Q: How does a nanobody grip a site where aromatic rings, charged side chains and strand backbone lie side by side? That is the problem posed by this KTSC domain-containing protein from Bacillus.

Target: MAHRCSHPYRIYSRKVEWNVQKVIETEYHLHLYDDRVVAEDREFRLADIYDVSYREQSSFGFLYLHTNHGLYPYKVYISPEDFIRQYRIAAGKAY

Starting nanobody: EVQLVESGGGLVQPGGSLRLSCAASGRTDDLLVMAWFRQAPGQEREFVAGILVGVNYPLYADSVRGRFTNSRDNSKNTLYLQMNSLRAEDTAVYYCAASLSFDNDRYRRASEYLYWGQGTLVTVSS

Predicted structure:
Amino acid sequence: MAHRCSHPYRIYSRKVEWNVQKVIETEYHLHLYDDRVVAEDREFRLADIYDVSYREQSSFGFLYLHTNHGLYPYKVYISPEDFIRQYRIAAGKAY
Amino acid sequence: EVQLVESGGGLVQPGGSLRLSCAASGRTDDLLVMAWFRQAPGQEREFVAGILVGVNYPLYADSVRGRFTNSRDNSKNTLYLQMNSLRAEDTAVYYCAASLSFDNDRYRRASEYLYWGQGTLVTVSS
Repeated sequence: MAHRCSHPYRIYSRKVEWNVQKVIETEYHLHLYDDRVVAEDREFRLADIYDVSYREQSSFGFLYLHTNHGLYPYKVYISPEDFIRQYRIAAGKAY
Repeated sequence: EVQLVESGGGLVQPGGSLRLSCAASGRTDDLLVMAWFRQAPGQEREFVAGILVGVNYPLYADSVRGRFTNSRDNSKNTLYLQMNSLRAEDTAVYYCAASLSFDNDRYRRASEYLYWGQGTLVTVSS
């Protein structure tokens, strides 16, 4: 199934090995389709997303999906400018 | 690693106010959420208030909404909890907690938080 674009994000997770808790970082992708955004663990219909915003930090940033089910942050290492632009086109929002 | 140090607890009369502080140090730029939990004797830790770092989006338990205000000083990596109109049932040890992740359905659960402070005691009594 073809999607419009994708953007990488990372999630910290905890693993217990030998009774030691470790924090690891795993890369996933947000996939934008004409009608939805698909993350590793969930989908968002575009109709349920109010906005997409980005806040820079020093060497990374957070991409936020503002939805009627809450705010979903995604840690990104590459500027999501193109992903946000494509989202707005797909959602029929202002340019 | 992240270290969290709470301060500002004390004894206060009903209707009074206190301001709690939580200073974060170490590798703090990956923190996504900071929160306050409280624990009364014989009870489990319960979520009080939180904030999404960066966007400063506040979250409140229903029992404190309108009375407590969360805020964050980004320049000092410090989370504040302004507690007004204090009641006897607010008596507890208050803990600062932080996480690298956030979930809209699970953020009230203590198990979602990676880093914890040692706590500061708040006593509301006449």

A: The answers come from modelling: every structure and shift in binding is computed, not measured. Numbering runs sequentially along each chain, not by an antibody scheme. Residues are the nanobody's unless marked as the target's.

Q: In CDR3, N104 touches target G70 and hydrogen-bonds to target L71's backbone. What does N104F do?

A: It is predicted to weaken binding. No reliable pose emerges to show why, and the starting sequence remains the working design.

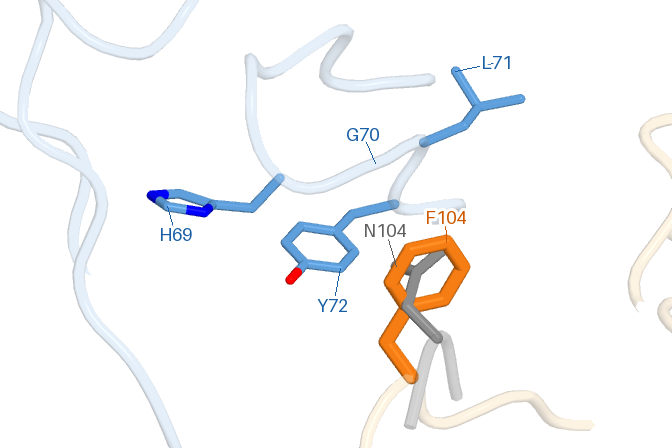
N104F, with the old side chain gray, the new one orange, and target H69, G70, L71 and Y72 blue. In every panel, a dashed line is a polar contact in that particular model; the text counts only contacts that most of the models share.

Q: And L32W, where CDR1 rests on target F62 and P73?

A: Predicted binding is greatly reduced, with no convincing pose. Tryptophan may be too bulky here.

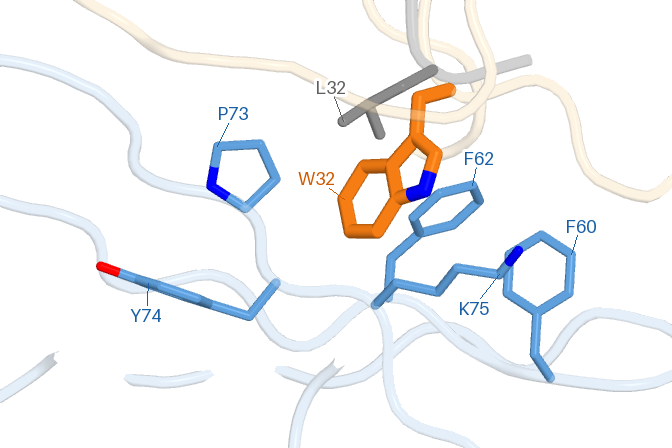
L32W near target F60, F62 and P73.

Q: In CDR2, G54's backbone hydrogen-bonds to target R55, and V55 touches target R55 and Y64. CDR3's S101 has no steady partner. What about G54F/V55I/S101N?

A: This mutant is predicted to bind more tightly and becomes the working design. F54 trades the hydrogen bond for packing against target Q57, F60 and F62, while I55 keeps valine's partners. N101 touches target Y12 and hydrogen-bonds to its backbone. Extra burial and backbone recognition may both help, but their shares are unresolved.

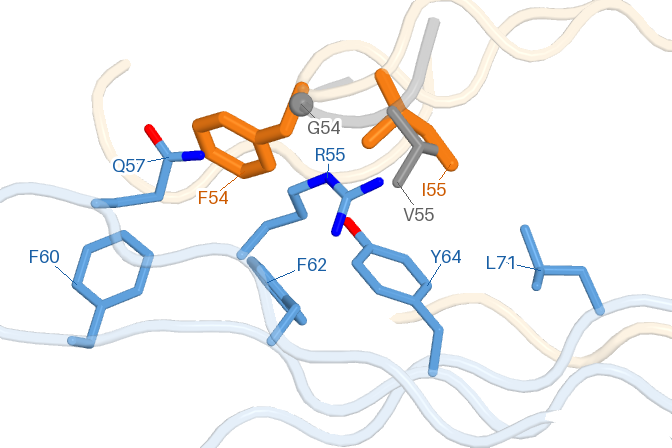
G54F/V55I near target R55, Q57, F60, F62 and Y64.

Q: L100 lies against target Y12, and L114 against target R14. How does L100S/L114R, in CDR3, fare?

A: It is far less likely to bind, by the model, and cannot be placed reliably. Serine probably sacrifices hydrophobic contact, while arginine may repel target R14.

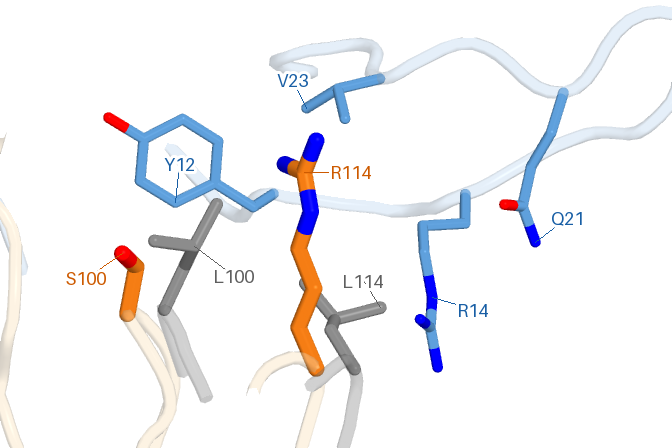
L100S/L114R near target Y12, R14 and V23.

Q: L52R/L114Q changes that same L114, plus a CDR2 leucine grazing target L71. What happens?

A: Predicted binding is sharply reduced. The nanobody sits differently: R52 bonds to the backbone of target A39 and E40 and pairs with target E43, while Q114 has no lasting contact. A charge at 52 may not suit the original site.

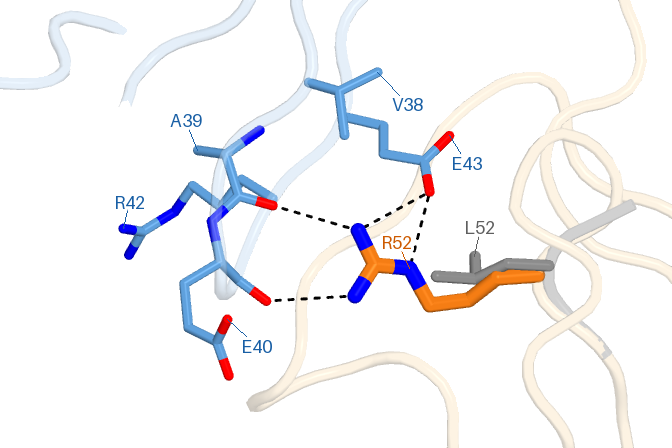
L52R near target A39, E40 and E43, with the old binder laid onto the new pose.

Q: N101 touches target Y12 and bonds to its backbone. What of N101L?

A: That is predicted to weaken binding greatly. Leucine still touches target Y12, but its side chain cannot hydrogen-bond, suggesting that packing alone is insufficient.

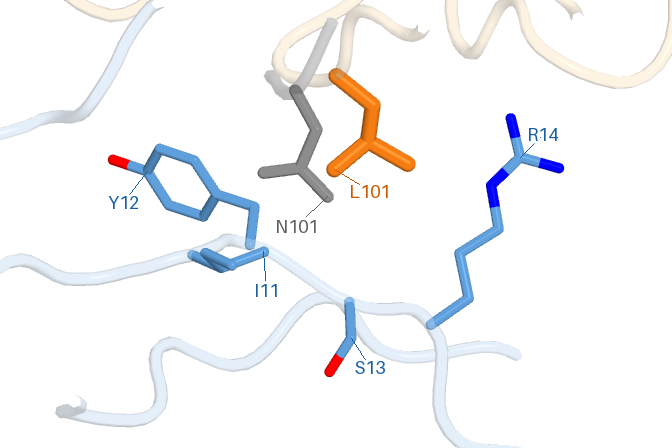
N101L near target I11, Y12 and S13.

Q: CDR3's R106 pairs with target D41 but sits near target R42, and L114 leans on target R14. And R106N/L114S?

A: Predicted binding is essentially unchanged, so the working design stays. N106 has no steady contact, and S114 hydrogen-bonds to target R14. Losing an attraction and a repulsion together may balance out.

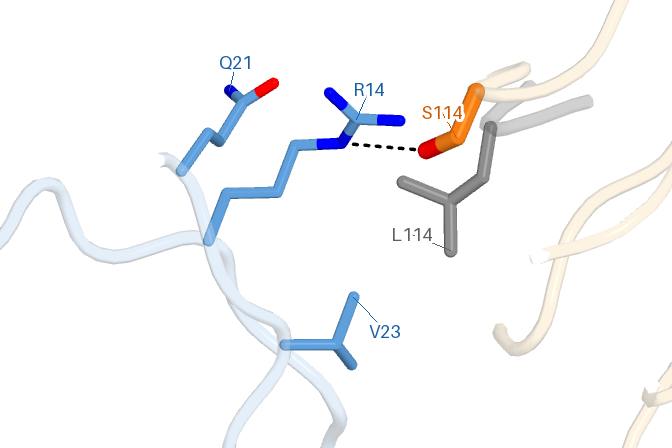
L114S near target R14, Q21 and V23.

Q: N104 now bonds to target H69's backbone and touches target G70 and Y72. What does N104F do here?

A: Predicted binding is improved, and the mutation is kept. F104 covers target H69, G70 and Y72, while D105 gains packing and a hydrogen bond with target Y72. Since N104F was unfavorable before, G54F/V55I/S101N probably repositions the loop enough to accommodate the ring.

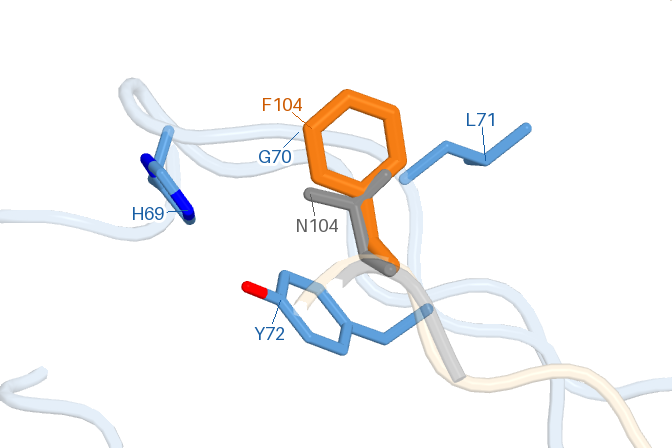
N104F near target H69, G70 and Y72.

Q: Back at N101, with its packing and backbone bond to target Y12, how does N101G fare?

A: By the model, it is much less likely to bind, and no trustworthy pose appears. Glycine has no side chain to make either contact and may also loosen the loop.

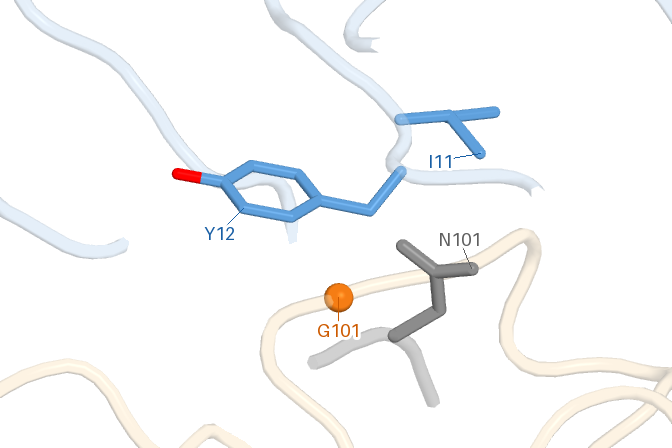
N101G near target I11 and Y12.

Q: F54 covers target Q57, F60 and F62; Y57 touches target L71; D105 engages target R42, H69 and Y72. What about F54I/Y57I/D105E?

A: The mutant is predicted to bind more weakly. I54 misses target F60, and I57 only grazes target L71. E105 keeps its bonds to target R42 and Y72 but loses the other contacts. Any of these losses could matter.

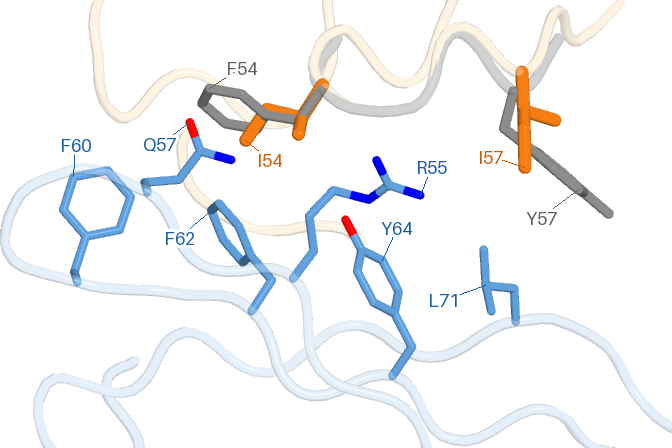
F54I/Y57I near target Q57, F60, F62 and L71.

Q: F54N/N101T changes the same ring, along with the asparagine bonded to target Y12. What follows?

A: A large drop in predicted binding. N54 touches only target F62, and T101 meets target Y12 without the backbone bond. D105 also lets go of target Y72, and R106 of target D41. Both replacements may lack the reach of the originals.

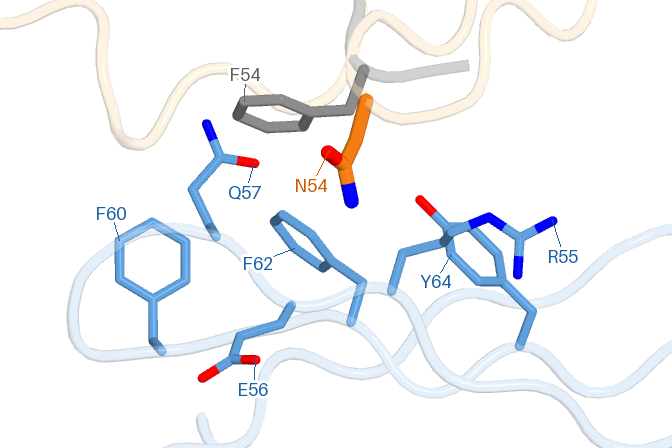
F54N near target Q57, F60 and F62.

Q: I55 rests against target R55 and Y64. What does I55L do?

A: It is predicted to weaken binding. Leucine keeps both partners, but Y57 loses target L71. Moving the branch point may disturb neighboring packing.

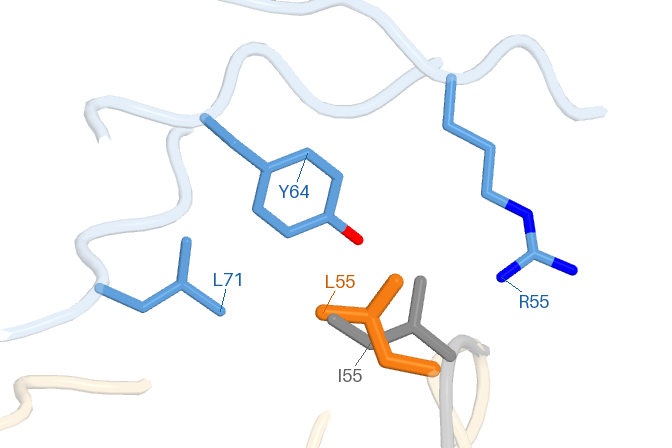
I55L near target R55, Y64 and L71.

Q: And I55M, starting from those same contacts?

A: Predicted binding is greatly reduced. M55 touches target Y64 and L71 but leaves target R55, and F54 loses target F60. A flexible, unbranched chain may brace CDR2 less well.

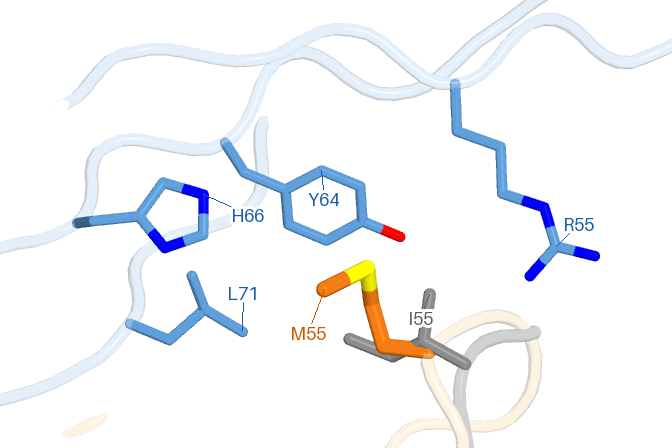
I55M near target R55, Y64 and L71.

Q: With L52 brushing target L71 and I55 on target R55 and Y64, what about L52I/I55V?

A: This mutant is predicted to bind far more weakly. I52 settles against target L71, but V55 keeps only target Y64. F54 exchanges target F60 for target R55, and D105 loses target Y72. Small shape changes seem to spread across the interface, though neither mutation is isolated.

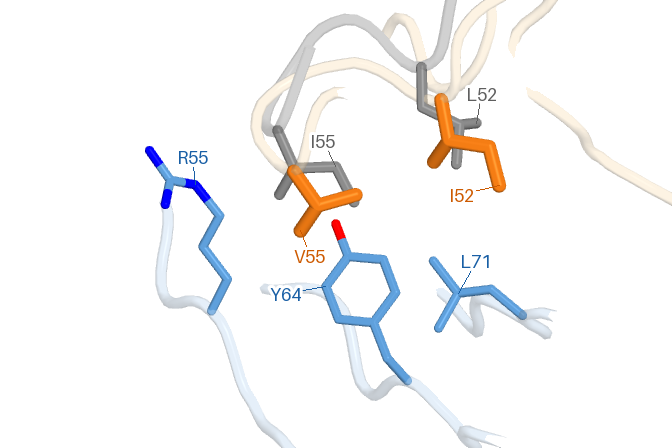
L52I/I55V near target R55, Y64 and L71.

Q: L32 touches target F62 and P73, F102 shares that proline, and R106 pairs with target D41. How does L32D/F102E/R106Q fare?

A: It is far less likely to bind, by the model, and its placement is uncertain. Burying two carboxylates against a nonpolar patch would probably be costly.

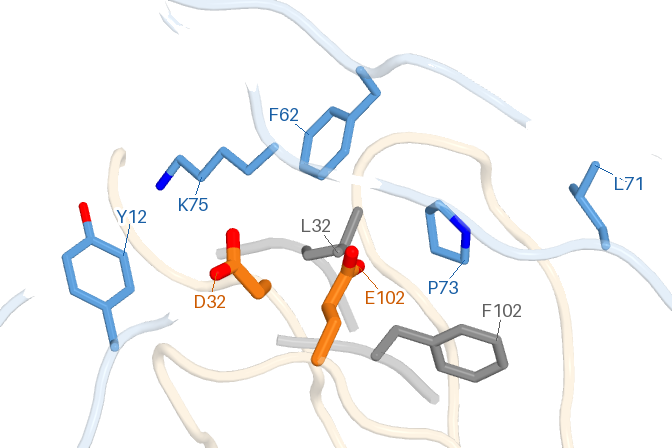
L32D/F102E near target F62, P73 and K75.

Q: I55L/L100R/F102Y alters the contacts with target R55 and Y64, target Y12, and target P73, respectively. What happens?

A: Predicted binding is reduced. All three keep their partners, but Y57 loses target L71 and D105 no longer packs against target Y72. I55L is unfavorable alone, so the other two need not be responsible.

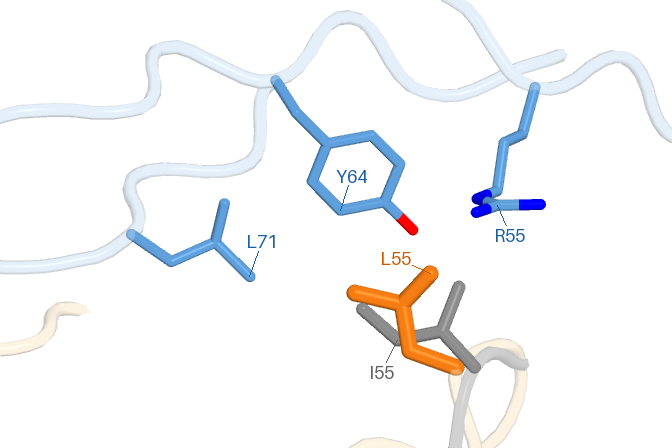
I55L near target R55, Y64 and L71.

Q: And I55L/N101R/F102I, which combines that leucine with changes to the residues on target Y12 and P73?

A: It is predicted to weaken binding severely, leaving no dependable pose. Losing asparagine's backbone bond would fit the other replacements of N101, but all three mutations may contribute.

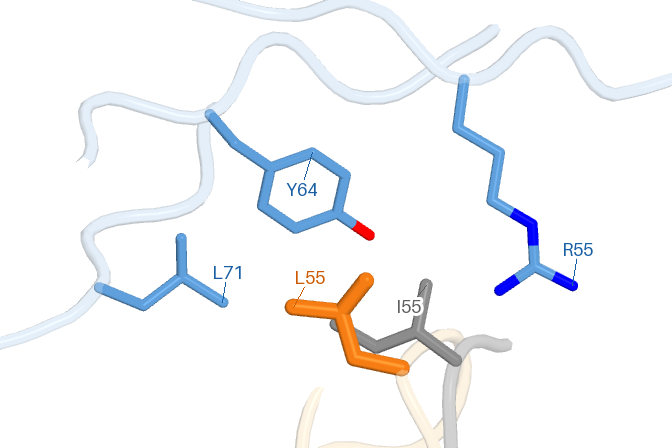
I55L beside target R55, Y64 and L71.

Q: CDR1's D30 touches target F60 and forms a salt bridge with target K75, while CDR3's Y113 has no lasting partner. What of D30E/Y113W?

A: The pair is predicted to strengthen binding and joins the working design. E30 keeps the same partners and W113 still has none, so the contacts do not explain the gain.

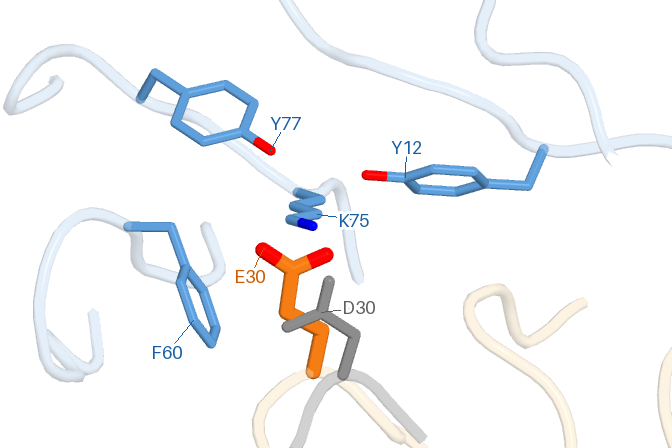
D30E near target Y12, F60 and K75.

Q: In CDR3, D103 lies near target D41 and pairs with target R42, D105 engages target R42, H69 and Y72, and Y115 skims target R14 and V23. What does D103V/D105S/Y115R do?

A: Predicted binding is sharply reduced, and no credible pose results. Removing both acidic partners of target R42 is a plausible cause, as is placing arginine near target R14.

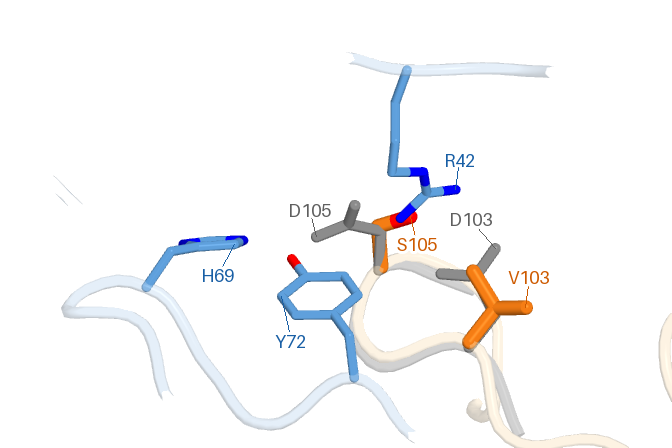
D103V/D105S near target R42, H69 and Y72, with the mutant laid onto the earlier design's pose.

Q: Which design comes out best overall?

A: The one carrying D30E/G54F/V55I/S101N/N104F/Y113W. It is predicted to bind far more tightly than the start, with a confidently modelled interface.

Final nanobody: EVQLVESGGGLVQPGGSLRLSCAASGRTDELLVMAWFRQAPGQEREFVAGILVFINYPLYADSVRGRFTNSRDNSKNTLYLQMNSLRAEDTAVYYCAASLNFDFDRYRRASEWLYWGQGTLVTVSS

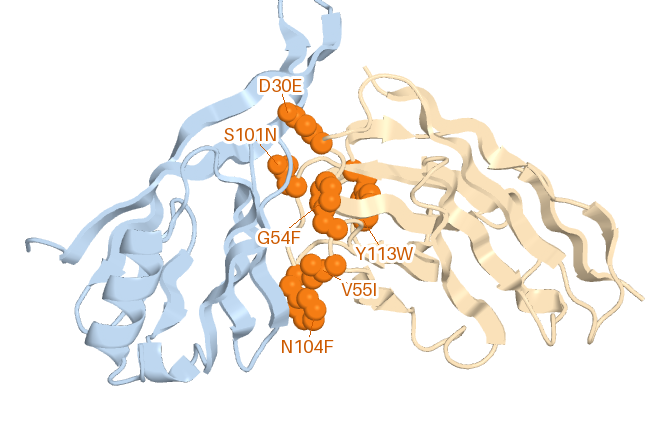
The final complex, with the target pale blue, the binder pale orange, and side chains that differ from the start as orange spheres.

Q: What does this target want from a binder?

A: The predictions favor closely fitted hydrophobic packing: phenylalanine at 54 over target F60 and F62, isoleucine at 55 against target Y64, and L32 and F102 around target P73. Y57 on target L71 and L100 on target Y12 extend that surface. Phenylalanine at 104 helps too, but only with G54F/V55I/S101N already present.

For polar contacts, they favor asparagine at 101, bonded to target Y12's backbone, and probably aspartates at 103 and 105 facing target R42. Positions 106 and 114 tolerate at least one pair of small polar replacements.

They disfavor tryptophan at 32, replacing N101, and even conservative swaps of I55. New charges at 32, 52 or 102 and arginines near target R14 also look risky, although that evidence comes only from combined mutations.